# Sequence changes in a nanobody against a PIN family toxin

The starting design is a 118-residue nanobody that sits with all three CDR loops against its target, a putative PIN family toxin from a toxin-antitoxin system of Betaproteobacteria. All structures and binding outcomes described here are computed, not measured.

Target sequence: MTQSDLRRIVFDTNVLVSAAILPVSVSRKALLHAVEHFQLVHSDQTWAEFTEVICRKKFDRYFPDLSRHEFLLVVARASEFLNVSTIVSDCRDPKDNRFLALAIDAGAAAIVSGDSDLLMLNPYRGIRVMSPSDFLGI

Starting design: QVQLQESGGGLVQAGGSLRLSCAASGTTSSILLMGWYRQAPGKERELVAGIFSTGDTYYADSVKSRFTISRDNAKNTVYLQMNSLKPEDTAVYYCAADLVSDGGYDYWGQGTQVTVSS

Computed backbone of the complex, before any changes:
């Protein structure tokens, strides 16, 4: 199966941040599962949100030397970046609409999230919204 | 505006247990991380435990086998089960929250006193 045949998957920021910080975690296992068996996708907006959060000073102790930049590089190289034109307003937090919009425009198989506000939208226009632990089962 | 409501502190004998609760309200934004910090007299505030919205947890080494953090995302509530309490656990315990959308702005509760007598 070529990379172009892999189903696209969207991760929310919380899952990516937890995966980056906690190498022994369900979120890290889910990220590795996505890189191996799916095509992880981002938009400029969702990637910028992730990089802003992961660079907060409170997380410095988890990233000695250049390990933060190395993690960002590895994830970016494993990911596809898409332009998003769809506009939706179904999230209680309007900034989370960017994950729904990305998933629609990507034709994503799922959105992986630990956020109950996103999870309660499952299924969103035929797109699964699932926890990292449930994602490990597909 | 995020508001954090702590409960469950008190006085307990060494070896005993307490359960702290913290409920978050006043936001529609995703709460990235909730957790507990503590501050004993004359000491710096220190991390005790944290839990991501994903359910992933982390602990200070001093409490790792004795304390358990958990989270009810539907209620935006975090719990700290504290077992095998020692006098050195005596401190004011503060609930804290970090939101994805608020640029790393930390929200804090008022604190709840935990006192462990020998």
């Amino acid at each position: 199966m070529t990379q172009s045949d892999l189903r696209r998957i969207v991760f929310d920021t919380n899952v990516l941040v937890s995966a980056a910080i906690l190498p022994v975690s369900v979120s890290r296992k889910a990220l590795l599962h996505a890189v191996e068996h799916f095509q992880l996708v981002h938009s400029d907006q969702t990637w910028a949100e992730f990089t802003e959060v992961i660079c907060r000073k409170k997380f410095d102790r988890y990233f000695p030397d250049l390990s933060r930049h190395e993690f960002l590089l590895v994830v970016a190289r494993a990911s596809e970046f898409l332009n998003v034109s769809t506009i939706v307003s179904d999230c209680r937090d309007p900034k989370d609409n960017r994950f729904l919009a990305l998933a629609i425009d990507a034709g994503a198989a799922a959105i992986v999230s630990g956020d109950s506000d996103l999870l309660m939208l499952n299924p969103y226009r035929g797109i699964r919204v699932m926890s990292p632990s449930d994602f490990l089962g597909i | 505006q995020v508001q954090l409501q702590e409960s469950g502190g008190g006085l307990v004998q060494a070896g005993g247990s307490l359960r702290l609760s913290c409920a978050a309200s006043g936001t529609t934004s995703s709460i990235l991380l909730m957790g507990w910090y503590r501050q004993a007299p004359g000491k710096e505030r220190e991390l005790v435990a944290g839990i991501f919205s994903t359910g992933d947890t982390y602990y200070a080494d001093s409490v790792k086998s004795r304390f358990t953090i958990s989270r009810d995302n539907a209620k935006n509530t975090v719990y700290l089960q504290m077992n095998s309490l020692k006098p050195e656990d005596t401190a004011v315990y503060y609930c804290a929250a970090d939101l994805v959308s608020d640029g790393g702005y930390d929200y804090w509760g008022q604190g709840t006193q935990v006192t462990v007598s020998s």

Residues are numbered sequentially along each chain, without an antibody numbering scheme. In CDR1, Ser29 and Ser30 hydrogen-bond to target Asp93 and Asn14, respectively. In CDR2, Phe52 rests on target Ser18, Ile21 and Leu22, while Thr54 and Asp56 both hydrogen-bond to target Ser18 and Ser27. CDR3 sets Asp98 and Asp106 against a basic patch formed by target Arg56 and Lys58.

Each step alters the working design, meaning the best so far, and its changes are carried forward only if the prediction improves.

Step 1. Once S29Y and T54S are in the sequence, predicted affinity is far lower. Tyrosine is much bulkier than the serine that bonds to target Asp93, and Ser54 keeps a hydroxyl but lacks the threonine methyl that probably meets target Val15. The variant has no reliable placement on the target, and either change could be responsible.

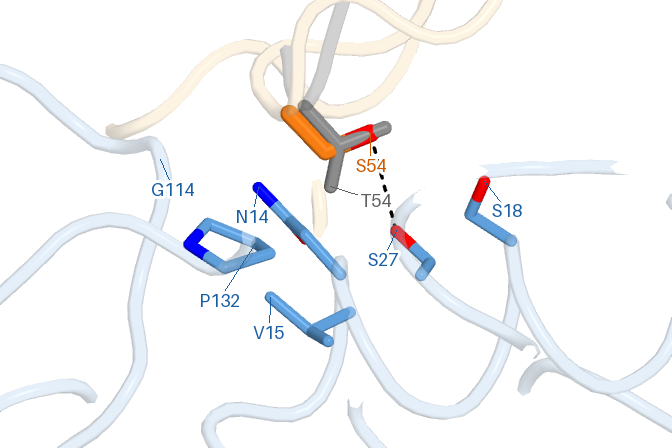
T54S beside target Val15, Ser18 and Ser27, with the old side chain gray, the new one orange and target residues blue. In every panel, a dashed line is a polar contact in that particular model; the text follows the consensus of the predictions, so the two can differ.

Step 2. Probably, V100A leaves the binder holding the target less tightly. In CDR3, Val100 lies against target Thr13 and Glu49, and its backbone bonds to target Arg56. Alanine could still make that bond, so lost side-chain packing is the likelier cause, though the variant's position is uncertain.

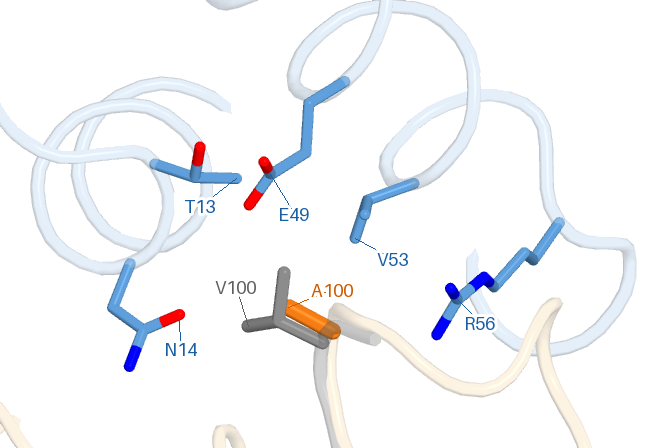
V100A with target Thr13, Glu49 and Arg56.

Step 3. Applied to the working design, S30D with D56E is predicted to disfavor binding. Ser30, which bonds to target Asn14, gives way to a charged residue. Asp56 bonds to target Ser18, Ser27 and the Val26 backbone, a network that glutamate may be too long to fit. No dependable structure emerges, and the two effects cannot be separated.

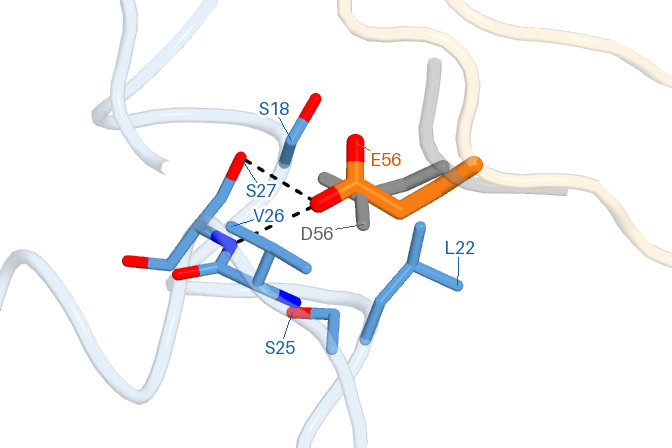
D56E with target Ser18, Val26 and Ser27.

Step 4. Versus the working design, the variant with S29T and L32T is computed to bind far worse. Leu32 nestles among target Asn14, Val17 and Phe59, a largely nonpolar site that the shorter, more polar threonine may fill poorly. Thr29 retains a hydroxyl for target Asp93 but adds a branch. The binding geometry is unresolved, and neither change can be singled out.

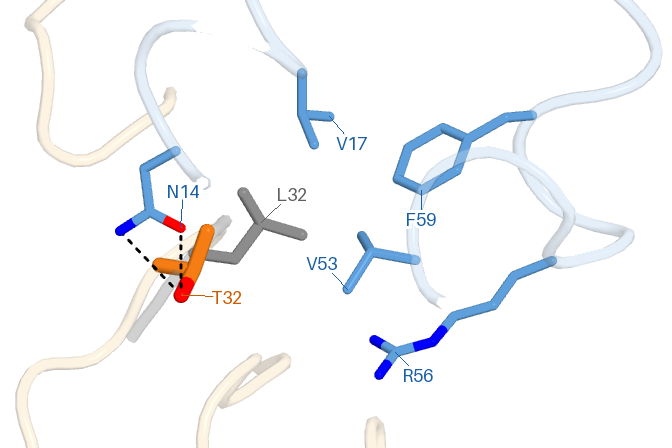
L32T among target Asn14, Val17 and Phe59.

Step 5. The pair S53G and D98M seems to hurt predicted binding severely. Glycine removes the hydroxyl that bonds to target Asn14, and methionine removes the charge that pairs with target Arg56 and Lys58. Either loss could explain why the variant finds no convincing fit.

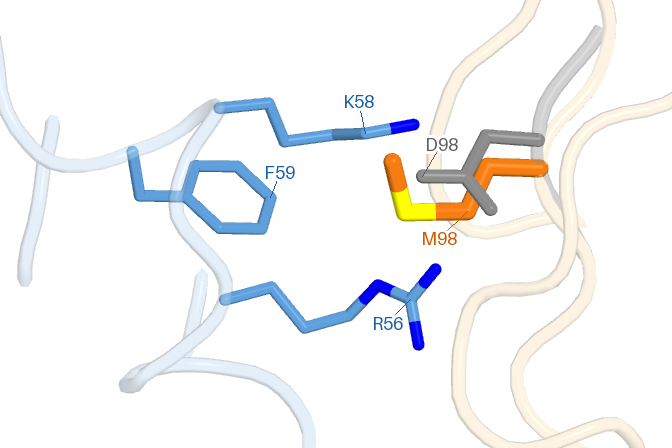
D98M facing target Arg56, Lys58 and Phe59.

Step 6. When D56F is applied, contact with the target is expected to weaken greatly. A phenyl ring cannot replace the hydrogen bonds from Asp56 to target Ser18, Ser27 and the Val26 backbone. The modelled complex is unreliable, but this lone change suggests that the site needs a compact polar partner.

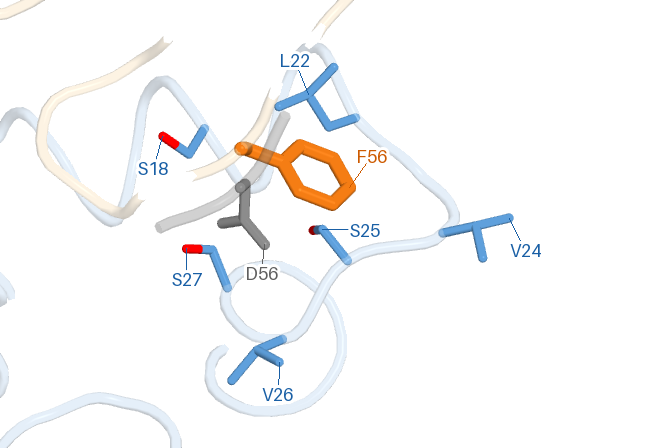
D56F with target Ser18, Ser25, Val26 and Ser27.

Step 7. Once S53L and T57P are in place, predicted affinity is higher. Position 53 trades its hydrogen bond to target Asn14 for packing against target Asn14, Gly114 and Asp115, and binder Ser30 also loses its bond to that asparagine. Pro57, like the threonine before it, only grazes target Leu22. The broader leucine contact plausibly outweighs the lost bonds, although proline may also help by stiffening CDR2. Both changes enter the working design.

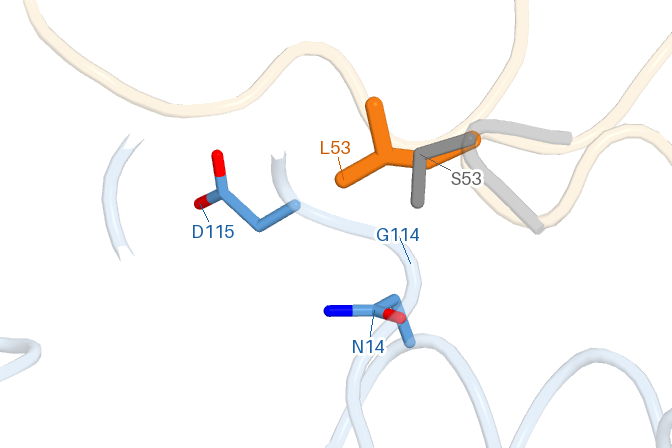
S53L with target Asn14, Gly114 and Asp115.

Step 8. T28I probably leaves the binder holding the target more tightly. In CDR1, Thr28 skims target Asp93 and Asp117, and isoleucine extends this light contact to target Arg92 and Pro94. Elsewhere, binder Tyr58 gains packing against target Tyr62. These small differences do not clearly explain the predicted gain. Ile28 is kept.

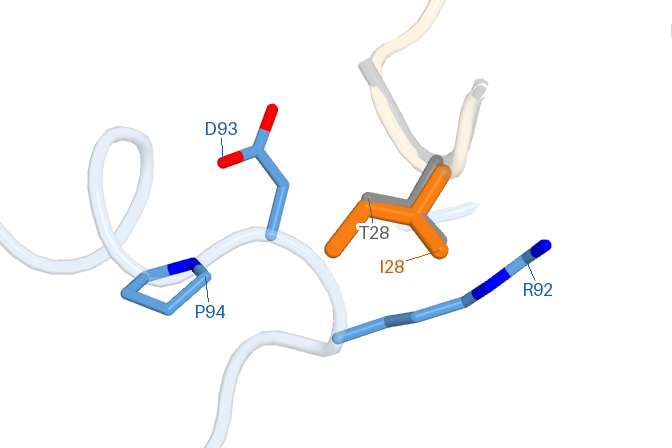
T28I near target Arg92, Asp93 and Pro94.

Step 9. Applied to the working design, Y58L with D106E is predicted to favor binding. Leu58 stays against target Leu22 but gives up target Tyr62. Glu106 preserves the salt bridge to target Lys58 and now also lies along that side chain, while binder Asp98 loses its bridge to target Arg56. The longer acid may suit the lysine better, but neither change is tested alone. Both are carried forward.

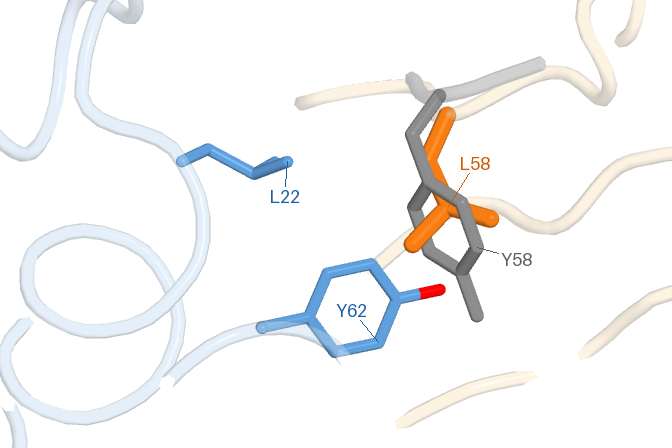
Y58L beside target Leu22 and Tyr62.

Step 10. Versus the working design, the variant with L53G and E106R is computed to bind far worse. Glycine strips away the side chain that covers target Asn14, Gly114 and Asp115, and arginine puts a positive charge where glutamate pairs with target Lys58. Lost packing and repulsion are both plausible, though no trustworthy structure shows either.

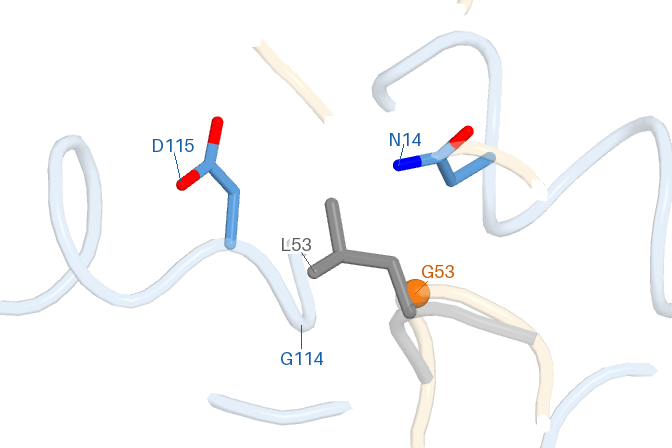
L53G with target Asn14, Gly114 and Asp115.

Step 11. L53Y seems to hurt predicted binding severely. Tyrosine keeps contact with target Asp115 but loses the packing that leucine makes against target Asn14 and Gly114. The surrounding interface shifts too: binder Leu32 gains target Val53 and Phe59, binder Thr54 settles against target Ser18, and binder Leu33 leaves target Phe59. The large, flat ring apparently fits less well than leucine, and the new contacts do not compensate.

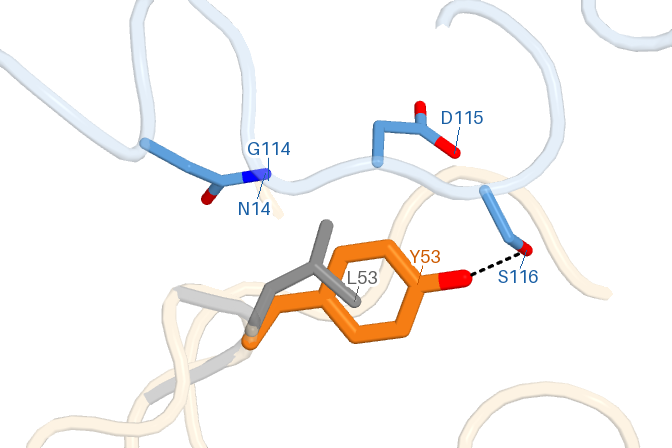
L53Y with target Asn14, Gly114, Asp115 and Ser116.

Step 12. When L32Q and G104K are applied, the modelled hold on the target weakens greatly. Glutamine puts a polar amide where Leu32 rests on target Asn14. Gly104 only brushes target Glu52 and Arg56, but lysine adds bulk and charge there and may restrict the CDR3 backbone. With no settled placement, the cause remains open.

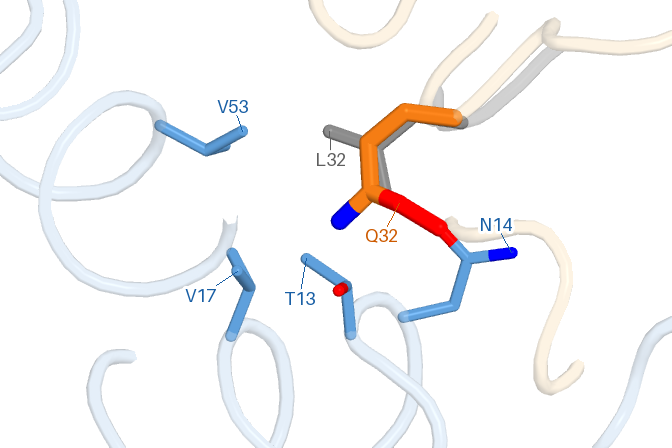
L32Q among target Thr13, Asn14, Val17 and Val53.

Step 13. Once D56H and G103W are in the sequence, predicted affinity is far lower. Histidine replaces the carboxylate that bonds to target Ser18 and Ser27, and tryptophan replaces a glycine lying lightly against target Glu52 and Arg56. The variant cannot be placed reliably. Step 6 suggests that losing Asp56 could be enough, but the tryptophan may contribute.

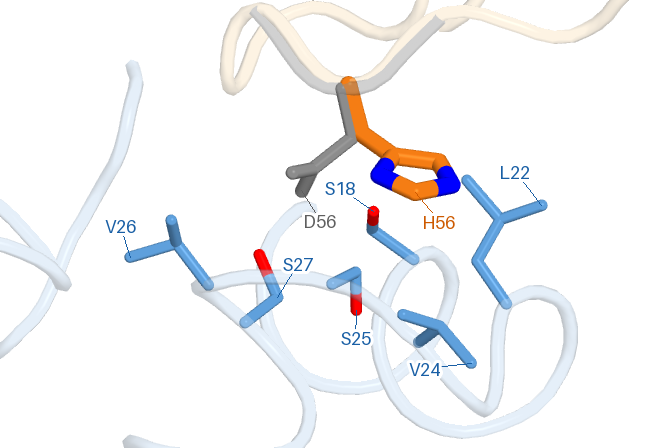
D56H, laid onto the earlier design's pose, with target Ser18, Ser25 and Ser27.

Step 14. Probably, I28Q and G103Y leave the binder holding the target far less tightly. In the current working design, Ile28 lies against target Arg92 and bonds to it through the backbone, whereas Gln28 merely skims target Arg92, Asp93 and Asp117. Tyr103 gains packing against target Glu52. The CDR1 loss may outweigh that gain, or CDR3 may need the flexibility of glycine.

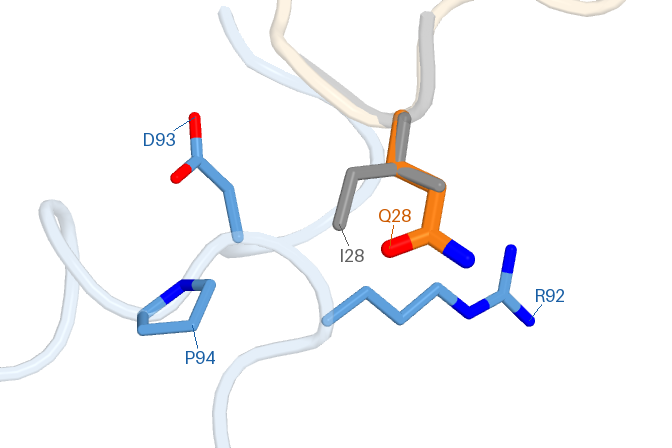
I28Q near target Arg92, Asp93 and Pro94.

Step 15. Applied to the present working design, D56F strongly disfavors predicted binding. Asp56 still bonds to target Ser18 and Ser27 and rests on target Ser25, and phenylalanine again yields no credible complex. The changes adopted since step 6 apparently do not make these bonds dispensable.

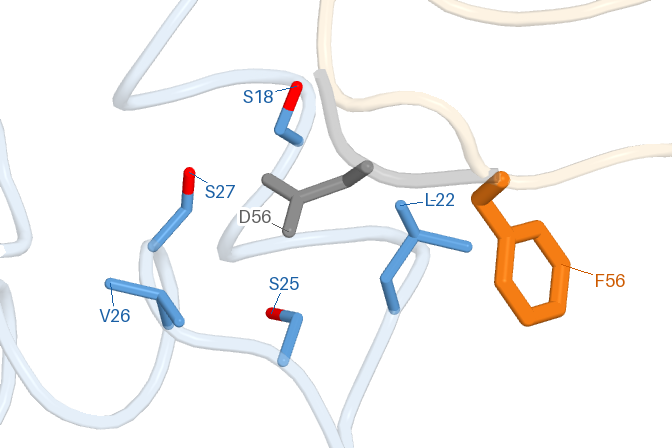
D56F with target Ser18, Leu22, Ser25 and Ser27.

Step 16. Versus the working design, D56T is computed to bind far worse. Threonine is small and polar, but its single hydroxyl probably cannot span target Ser18 and Ser27 as a carboxylate does. Although the variant's geometry is uncertain, polarity alone appears insufficient here.

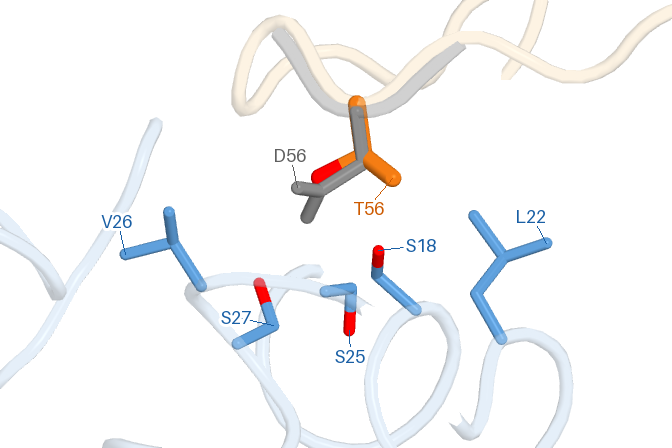
D56T, laid onto the earlier design's pose, with target Ser18, Ser25 and Ser27.

Step 17. The pair L58K and L99D seems to hurt predicted binding severely. Lysine brings a charge to the nonpolar contact with target Leu22. Leu99 bonds to target Arg56 through its backbone, which aspartate could also do, so any harm there may come from an altered loop shape. No clear binding mode emerges to distinguish these explanations.

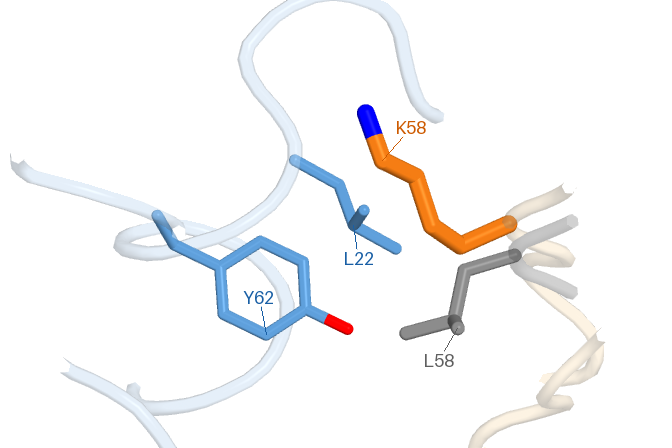
L58K beside target Leu22 and Tyr62.

Step 18. When T54L is applied, binding is expected to weaken greatly. Thr54 touches target Asn14 and Val15 and hydrogen-bonds to target Ser18. Leucine reaches target Val15, Gly114 and Pro132 but has no hydroxyl, and target Ser18 also loses its bond to binder Asp56 and its contact with binder Phe52. New packing of binder Leu32 against target Phe59, and of binder Asp56 against target Leu22, apparently cannot offset the disruption around that serine.

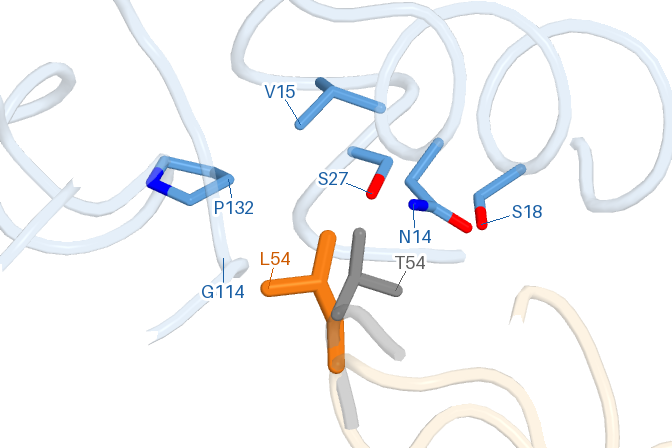
T54L with target Val15, Ser18, Gly114 and Pro132.

The best design overall is the working design from step 9, which carries T28I, S53L, T57P, Y58L and D106E. It is predicted to bind far better than the starting design, and its interface is modelled with confidence.

Final design: QVQLQESGGGLVQAGGSLRLSCAASGTISSILLMGWYRQAPGKERELVAGIFLTGDPLYADSVKSRFTISRDNAKNTVYLQMNSLKPEDTAVYYCAADLVSDGGYEYWGQGTQVTVSS

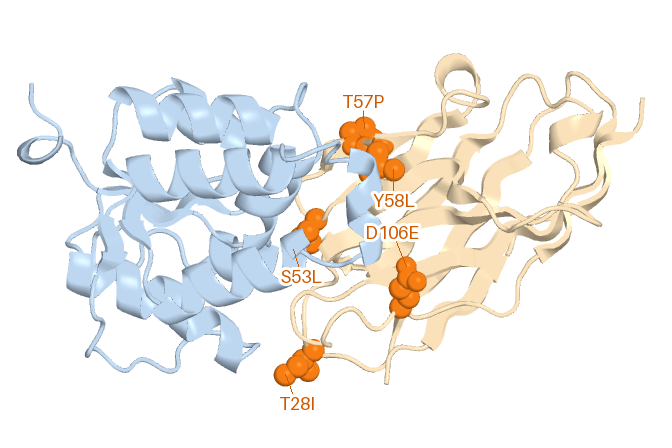
The whole final complex, with the target pale blue, the binder pale orange and the side chains that differ from the start as orange spheres.

The predictions favor a binder whose CDR2 closely matches the polar site around target Ser18 and Ser27. Single changes support aspartate at binder position 56, threonine at 54 and leucine at 53, along with valine at 100 in CDR3. Nonpolar Phe52 and Leu58 cover target Leu22, and isoleucine is preferred to threonine at position 28, near target Arg92. Evidence from paired changes is less direct, but it is consistent with keeping Leu32, Pro57 and acidic side chains at 98 and 106 facing target Lys58.

The predictions disfavor every replacement tried for binder Asp56, as well as tyrosine at 53, leucine at 54 and alanine at 100. Less certainly, they argue against glycine at 53, positive charge at 58 or 106, and large residues in place of binder Gly103 and Gly104. Added packing appears most useful when it leaves the hydrogen bonds to the target's serines intact.